A binder for this site on the DUF4174 domain-containing protein from Telluribacter has to cover a chemically mixed surface. Tryptophan, isoleucine, proline and methionine offer nonpolar patches, but they lie among arginines, lysines and acidic residues whose charges are costly to bury without partners. The candidate is a helical minibinder of 93 residues. Nothing here is measured: structures and outcomes alike are computed predictions.

Target sequence: MWIALIMMVWAGQEAPSLQSRIERMIWKNRIVLVYAPEEESDLLRAQKDILTSQPAELTDRDIVVIECVKDRLSMKDQGYLIRQFQSKPEAFGVWLIGKDGDLKLQSEHPVSMDKLMGLIDSMPMRRAEMKRHN

Starting binder: SRRRELVRRARAVAARHGIDVPPVDEESLDDLDDAELERRLLELIELAVDNEDAAMELGMLLRDAADDDPDGELVEIVFSVFRRWRAARRGRF

Predicted starting complex, target first:
Amino acid sequence: MWIALIMMVWAGQEAPSLQSRIERMIWKNRIVLVYAPEEESDLLRAQKDILTSQPAELTDRDIVVIECVKDRLSMKDQGYLIRQFQSKPEAFGVWLIGKDGDLKLQSEHPVSMDKLMGLIDSMPMRRAEMKRHN
Amino acid sequence: SRRRELVRRARAVAARHGIDVPPVDEESLDDLDDAELERRLLELIELAVDNEDAAMELGMLLRDAADDDPDGELVEIVFSVFRRWRAARRGRF
Repeated sequence: MWIALIMMVWAGQEAPSLQSRIERMIWKNRIVLVYAPEEESDLLRAQKDILTSQPAELTDRDIVVIECVKDRLSMKDQGYLIRQFQSKPEAFGVWLIGKDGDLKLQSEHPVSMDKLMGLIDSMPMRRAEMKRHN
Repeated sequence: SRRRELVRRARAVAARHGIDVPPVDEESLDDLDDAELERRLLELIELAVDNEDAAMELGMLLRDAADDDPDGELVEIVFSVFRRWRAARRGRF
């Protein structure tokens, strides 16, 4: 019985594309998308340190962080990043995607938590979310 | 039906925000196919184009409907609506 369940799950599983992951988050999460050409990028490390310093602030605003490193991306996902976000394969990038799916911030340098939170908190959608909870 | 209820809820969201929603024949909401459901939802979104609060509530309503869809009936239509909605915003220049 247990073996049959494992075989069913195994046979039907494959990793979703980056595009599919992002599309499934529309109107549910904000996304901070971080790209680096290499695992050892100083800019990637700096951005990750910033984002992990205040995890409650991310959770409170429904933020999902997606880390992309060139060598870990499929060719399909690399193409998606170039087409949709104008990513440069050899350069660091960070993007904020709003719940509506629109690009709200793009930077080639790490973005502080204060800047990310301040931008999100100034949006009419964020203020409306807070009214809904009240 | 679930499709009828979703359209009714979306119309109510628009109306609560002061949008002038044209009257609907309730019987026309029976047996909505995929194309017709999509068309009606996009029409409401277009009516809300200049009202960010209404648009936000519509997006969240549609998202909730897709998430609470145990039969998988609504999810593809809702994401099709979201894709067309996003494309329309980009093409508004």

The binder presents helices 3 and 4 to the target's loops around Trp27 and Asp102 and to its helix running from Pro124 to Arg132. Residues mentioned from 52 to 93 are the binder's, and all others are the target's. Each variant is built on and compared with the incumbent, the best design so far.

The first variant is Met60Ala, in helix 3, where the methionine rests against the target's Arg132. The predicted verdict is destabilizing for binding. The variant cannot be placed reliably on the target, so its contacts are unknown. Alanine is probably too short to cover the arginine's aliphatic stem.

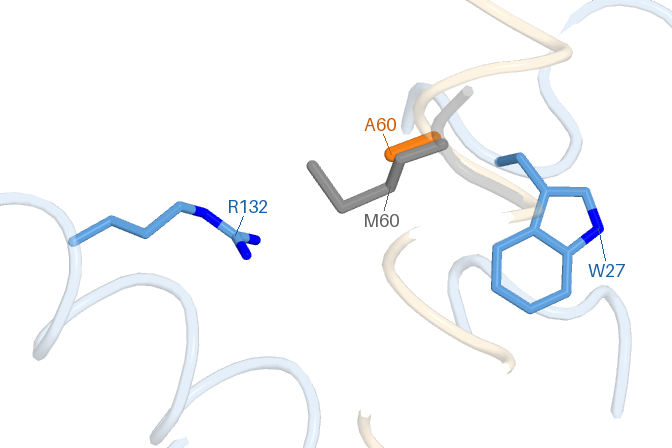
Met60Ala near the target's Trp27 and Arg132, with the old side chain gray, the new one orange and target residues blue. Only one of the repeated predictions is pictured each time, with dashes for its possible hydrogen bonds; only those that persist from model to model count as bonds in the text.

Ala55Pro and Arg63Glu come together in helix 3. Ala55 grazes the target's Trp27. Arg63 hydrogen-bonds to the backbone of Arg24 and Ile26 and lies along Trp27 and Lys28, close to the lysine's like charge. Predicted binding is far down against the incumbent, and no dependable pose emerges. Glutamate might suit the lysine but cannot donate hydrogen bonds to backbone carbonyls, and proline may distort the helix. Either could be responsible.

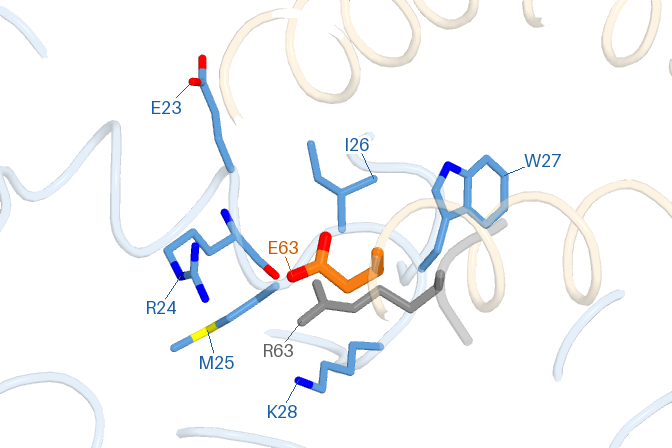
Arg63Glu beside the target's Arg24, Ile26, Trp27 and Lys28.

Asp67Pro replaces a helix 3 residue that only brushes the target's Lys28. The calculation suggests it may render the binder far less potent, and the docking becomes uncertain. So light a contact hardly explains this. More likely proline, which lacks an amide hydrogen, disturbs the helix one turn from Arg63.

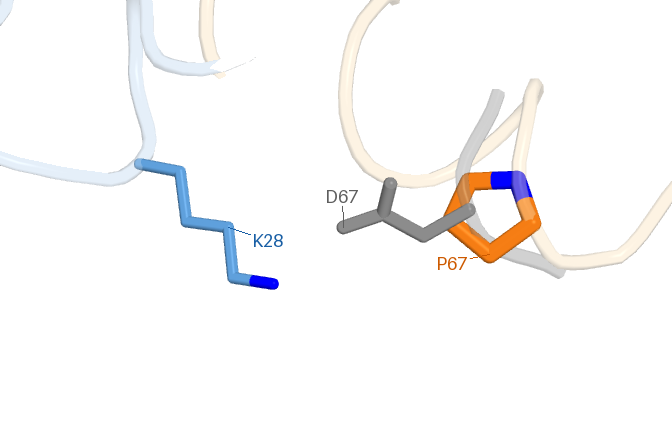
Asp67Pro beside the target's Lys28.

Glu52Met alters a helix 3 side chain in marginal contact with the target's Pro124. Here the computed verdict is unfavorable, with no trustworthy pose. Methionine might seem a natural partner for proline, and the contacts do not explain the loss. This edge position may prefer a polar group.

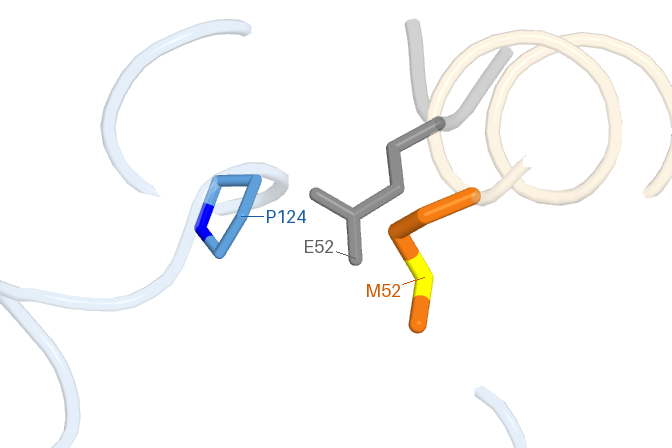
Glu52Met beside the target's Pro124.

Arg63Lys keeps the positive charge on the residue that bonds to the target's Arg24 and Ile26 backbone. Bearing this substitution, the binder is predicted to bind far less strongly, and its placement is unresolved. Charge alone is evidently insufficient. Arginine's flat guanidinium can probably bridge neighboring carbonyls and lie against Trp27 in a way that lysine's amine cannot.

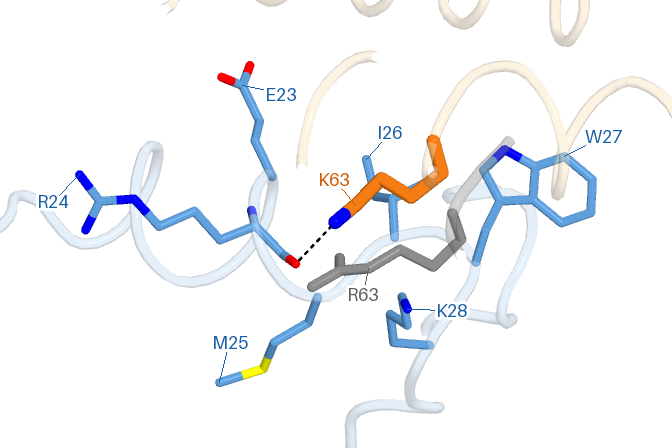
Arg63Lys beside the target's Arg24, Ile26, Trp27 and Lys28.

The next variant, Met60Gly, removes the side chain that leans on the target's Arg132. The predicted verdict is strongly destabilizing for binding, and the complex is poorly defined. The loss is larger than with alanine, plausibly because glycine loosens the helix as well as giving up the contact.

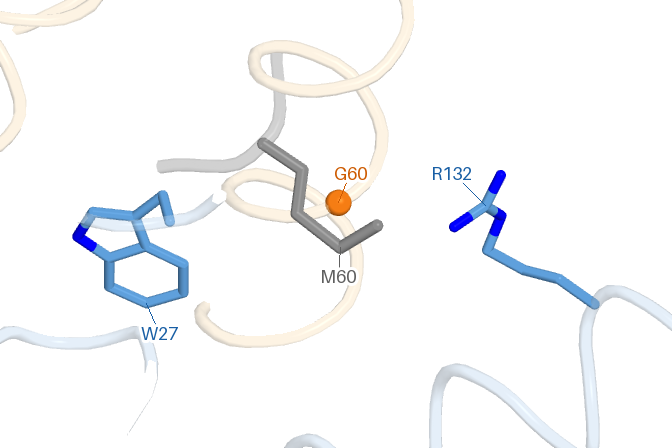
Arg63's helix 3 neighbor mutation Met60Gly is shown near the target's Trp27 and Arg132.

Arg63Ile and Asp67Ser change both the hydrogen-bond donor to the target's Arg24 and Ile26 and the acid that skims Lys28. Modelled binding falls far below the incumbent's, without a credible pose. Isoleucine offers backbone carbonyls nothing, which could account for the result, though the serine's share is unknown.

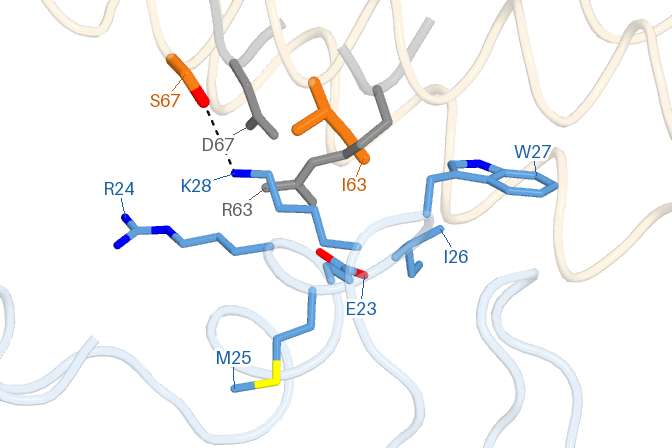
Arg63Ile and Asp67Ser near the target's Arg24, Ile26, Trp27 and Lys28.

Arg63Gln is paired with Arg86Asn. Arg63 holds the target's Arg24 and Ile26 backbone, while Arg86, in helix 4, just reaches Gly101. The pair may render the binder far less potent, by prediction, and leaves its position in doubt. Glutamine can donate hydrogen bonds but is shorter and uncharged, so it may be a poor stand-in. Asn86 could also contribute.

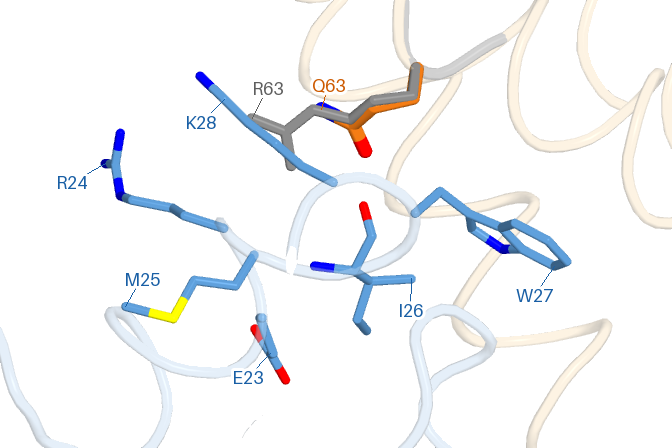
Arg63Gln laid onto the earlier design's pose, near the target's Arg24, Ile26, Trp27 and Lys28.

Met56Tyr puts an aromatic ring in helix 3, where methionine meets the target's Met125 and Ala128. Looking at this mutation, the predicted verdict is strongly favorable, and the variant becomes the incumbent. Tyr56 keeps those partners and extends to Glu129 and Arg132. Elsewhere, the binder's Glu52 settles against Pro124, Asp53 forms a salt bridge with Lys131, and Phe79 reaches Ile26. The broad, rigid ring probably fills the face of the target helix better, with a hydroxyl that tolerates charged neighbors, and so helps seat the whole binder.

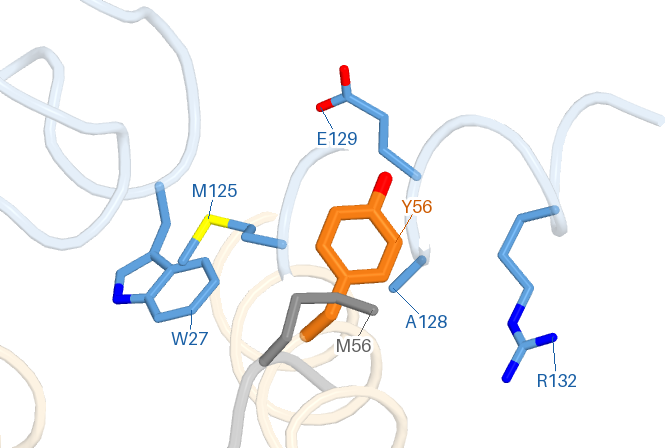
Met56Tyr among the target's Trp27, Met125, Ala128, Glu129 and Arg132.

Ala55Val enlarges the residue at the fringe of the target's Trp27. With this substitution, the binder is expected to bind less strongly. Val55 does make fuller contact with Trp27, but the binder's Trp85 loses its own. The branched side chain seems to trade away a more useful contact, and it is also less suited to a helix than alanine.

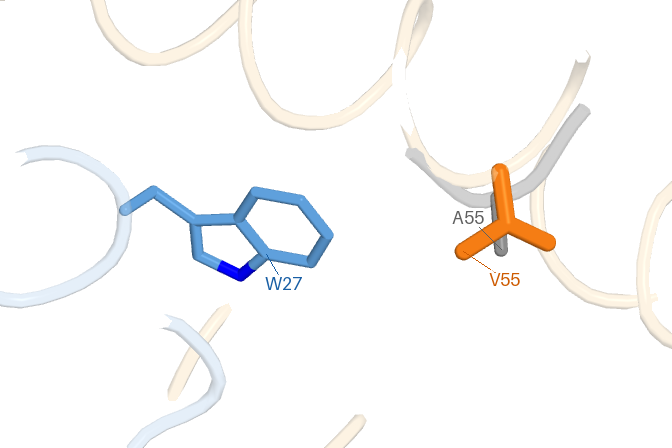
Ala55Val beside the target's Trp27.

In helix 4, Phe79His changes a ring that lies against the target's Arg24 and Ile26. The computed verdict is roughly neutral for binding, so the incumbent stays. His79 keeps Arg24 and gives up Ile26, but contacts Glu23 and hydrogen-bonds to its backbone. The binder's Arg63 shifts a backbone bond from Arg24 to Glu23, and Asp67 pairs with Lys28. The polar gains appear to offset the lost nonpolar contact.

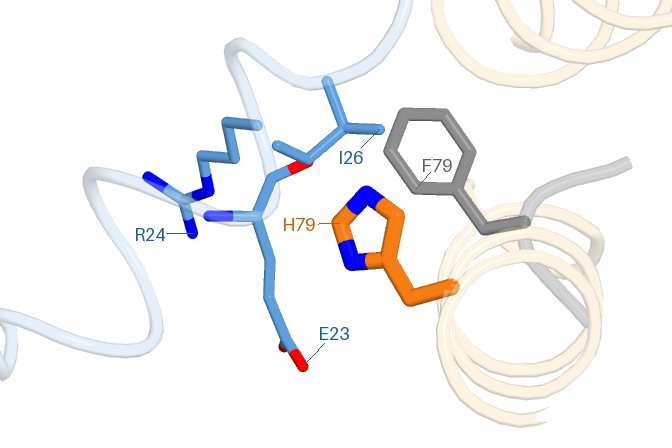
Phe79His near the target's Glu23, Arg24 and Ile26.

Glu52Gln and Arg89Ser are made together. Glu52 sits against the target's Pro124, while Arg89, in helix 4, bonds to the Asp100 backbone and forms a salt bridge with Asp102. Predicted binding is up, and both mutations enter the incumbent. Gln52 stays on Pro124, and Ser89 has no lasting target contact. The binder's tail now engages: the Gly91 backbone bonds to Asp102, and Phe93 meets Trp27 and Asp100. Removing the long arginine may make room for the tail, although neither mutation is tested alone.

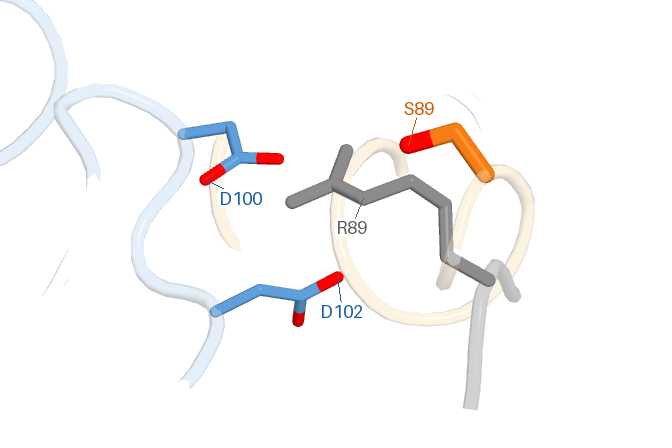
Arg89Ser near the target's Asp100 and Asp102.

Phe79His is tried on this new background, where the phenylalanine still covers the target's Arg24 and Ile26. It is predicted to leave the binder about equally potent and is not kept. His79 again exchanges Ile26 for Glu23. The binder's Asp53 switches from Lys131 to Arg132, Gln52 leaves Pro124, and Tyr56 leaves Ala128. Position 79 seems to accept either ring, with contacts rearranging for no net gain.

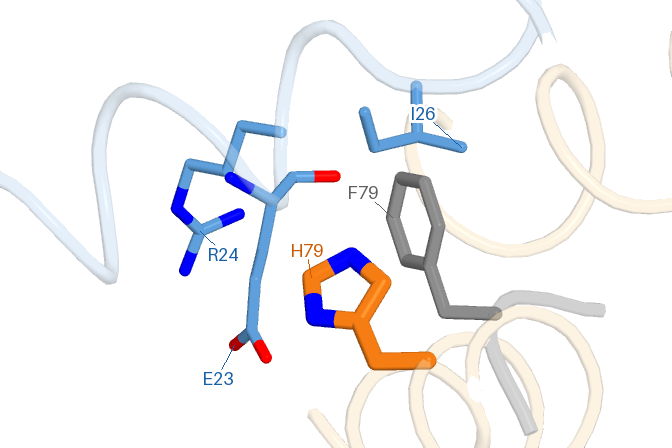
Phe79His beside the target's Glu23, Arg24 and Ile26.

Ala55Val is now combined with Gly91Ala. Ala55 lightly contacts the target's Trp27, and Gly91, in the tail, bonds through its backbone to Asp102. For this pair, the modelled verdict is strongly unfavorable. Val55 and Met60 press on Trp27, but Ala91 loses the bond and Phe93 comes away from Trp27, Asp100 and Met125. The tail may need glycine's backbone freedom, or valine may crowd Phe93 out. Valine already carried a penalty on an earlier background, so alanine cannot take all the blame.

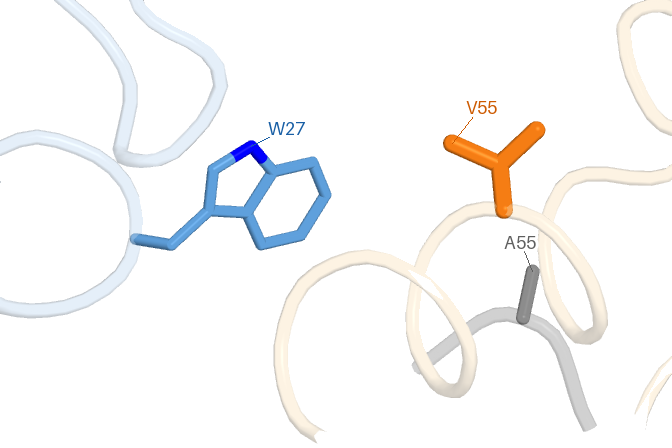
Ala55Val next to the target's Trp27.

Ala55Gly and Phe82Trp both affect the surroundings of the target's Trp27, which Ala55 skirts and which Phe82, in helix 4, covers along with Ile26. Bearing both, the binder is predicted to bind far less strongly and has no well-defined pose. Tryptophan may overfill the space and glycine may weaken helix 3, but their effects cannot be separated.

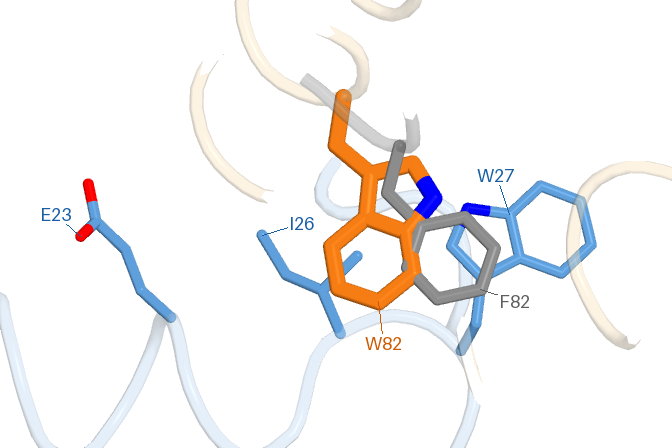
Phe82Trp near the target's Glu23, Ile26 and Trp27.

Another variant joins Phe82Val, at the contact with the target's Ile26 and Trp27, to Arg90His, at a tail residue salt-bridged to Asp102. The predicted verdict is strongly destabilizing for binding, and the arrangement of the complex is unclear. Valine probably covers the hydrophobic patch poorly, while mostly neutral histidine would weaken the ion pair.

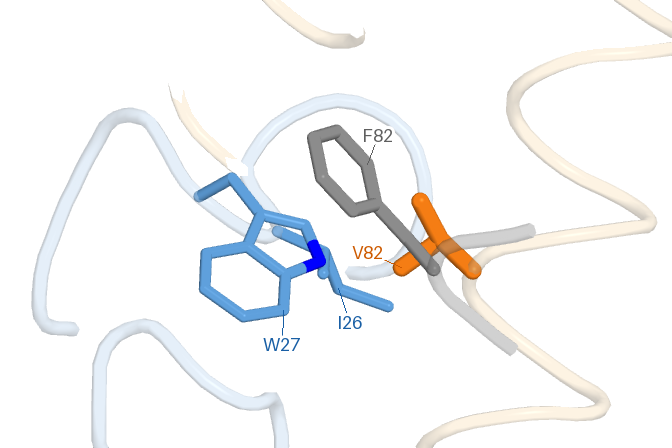
Phe82Val beside the target's Ile26 and Trp27.

Arg63Tyr and Phe82Ile replace the donor to the target's Arg24 and Ile26 backbone and the ring over Ile26 and Trp27. Computed binding is far down against the incumbent, with no reliable placement. Tyrosine is unlikely to reproduce arginine's hydrogen bonds, and isoleucine lacks a flat aromatic face. Either loss might suffice.

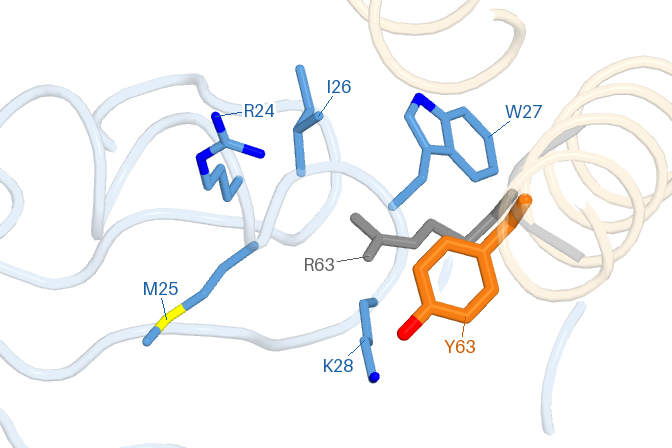
Arg63Tyr laid onto the earlier design's pose, near the target's Arg24, Ile26, Trp27 and Lys28.

Gln52Asp shortens the side chain on the target's Pro124, and Pro70Glu changes a binder loop residue with no persistent target contact. Together they may render the binder more potent, according to the prediction, and both are carried forward. Asp52 stays on Pro124, and Glu70 remains clear of the target. The binder's Arg86 now bonds to the Gly101 backbone and lies against Asp102, and Gly91 adds a backbone bond to Lys104, while Phe93 leaves Asp100. These shifts are remote from both mutations and do not explain the gain directly. Added negative charge may suit a site rich in basic residues.

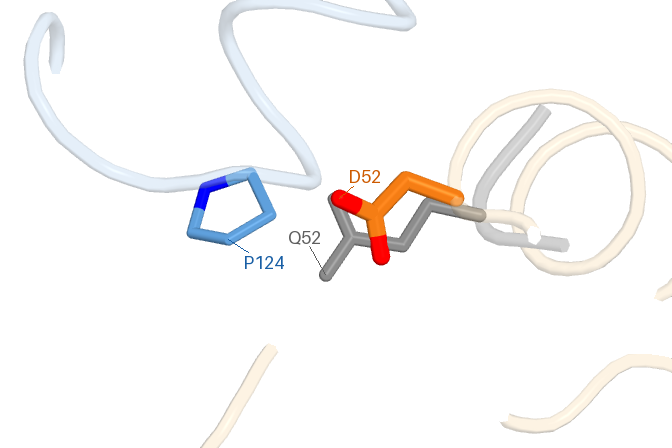
Gln52Asp beside the target's Pro124.

Tyr56Met and Arg63Gln are combined. Tyr56 spans the target's Trp27, Met125, Ala128, Glu129 and Arg132, and Arg63 bonds to the Arg24 and Ile26 backbone. Looking at the pair, the predicted verdict is strongly unfavorable. Met56 retains only Trp27 and Met125. Gln63 keeps the bond to Arg24 but loses the one to Ile26, along with the Trp27 contact. New salt bridges, from the binder's Asp67 to Arg24 and from Arg83 to Glu23, do not compensate, and Asp52, Phe79 and Gly91 each lose a partner. Both mutations probably cost something, given the earlier results at these positions.

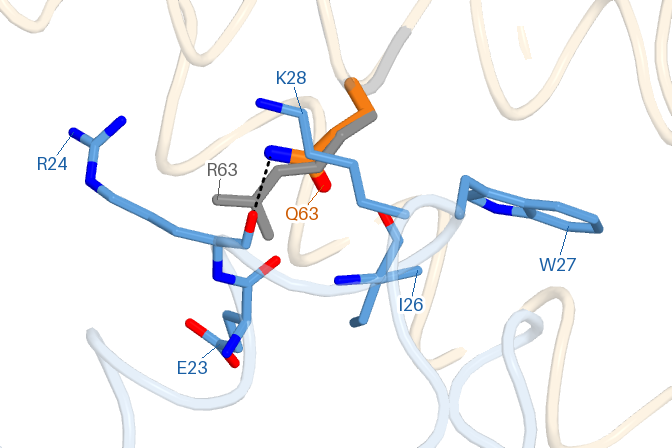
Arg63Gln, with the old binder laid onto the new pose, near the target's Glu23, Arg24, Ile26, Trp27 and Lys28.

The best design overall carries Glu52Asp, Met56Tyr, Pro70Glu and Arg89Ser. It is predicted to bind far better than the starting binder, and its interface is modelled with confidence.

Final binder: SRRRELVRRARAVAARHGIDVPPVDEESLDDLDDAELERRLLELIELAVDNDDAAYELGMLLRDAADDDEDGELVEIVFSVFRRWRAASRGRF

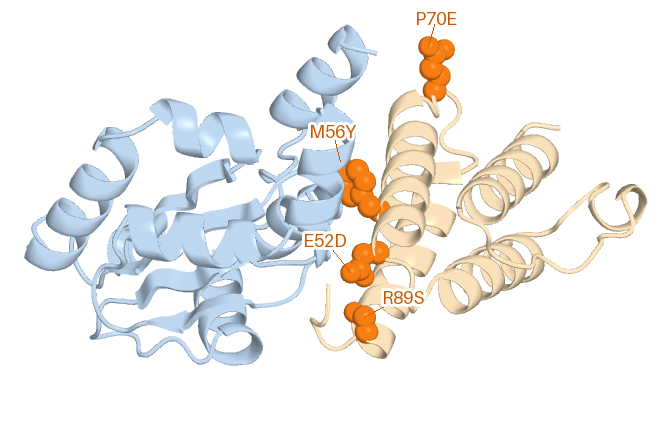
The whole final complex, with the target pale blue, the binder pale orange and the side chains that differ from the start as orange spheres.

The predictions favor a binder that surrounds the target's Trp27 while gripping the loop backbone and helix on either side. Position 56 wants tyrosine's broad ring across Met125, Ala128, Glu129 and Arg132. Position 63 wants arginine bonded to the Arg24 and Ile26 backbone, despite the nearby Lys28, and even lysine is no substitute. Phe82 and Trp85 supply aromatic cover for Trp27, though the evidence on Phe82 comes only from paired mutations. Position 79 accepts phenylalanine or histidine.

At the rim, the favored design has a polar residue at 52 beside the target's Pro124, Asp53 opposite Lys131, and Arg86 against Gly101 and Asp102. A small residue at 89 accompanies a tail in which Gly91 bonds to Asp102 and Lys104, and Phe93 lies on Trp27, Pro124 and Met125 while bonding to the Met125 backbone. The predictions argue against proline or glycine substitutions in helix 3, trimming Met60, enlarging Ala55 to valine, and giving up the central ring and backbone contacts in exchange for peripheral salt bridges.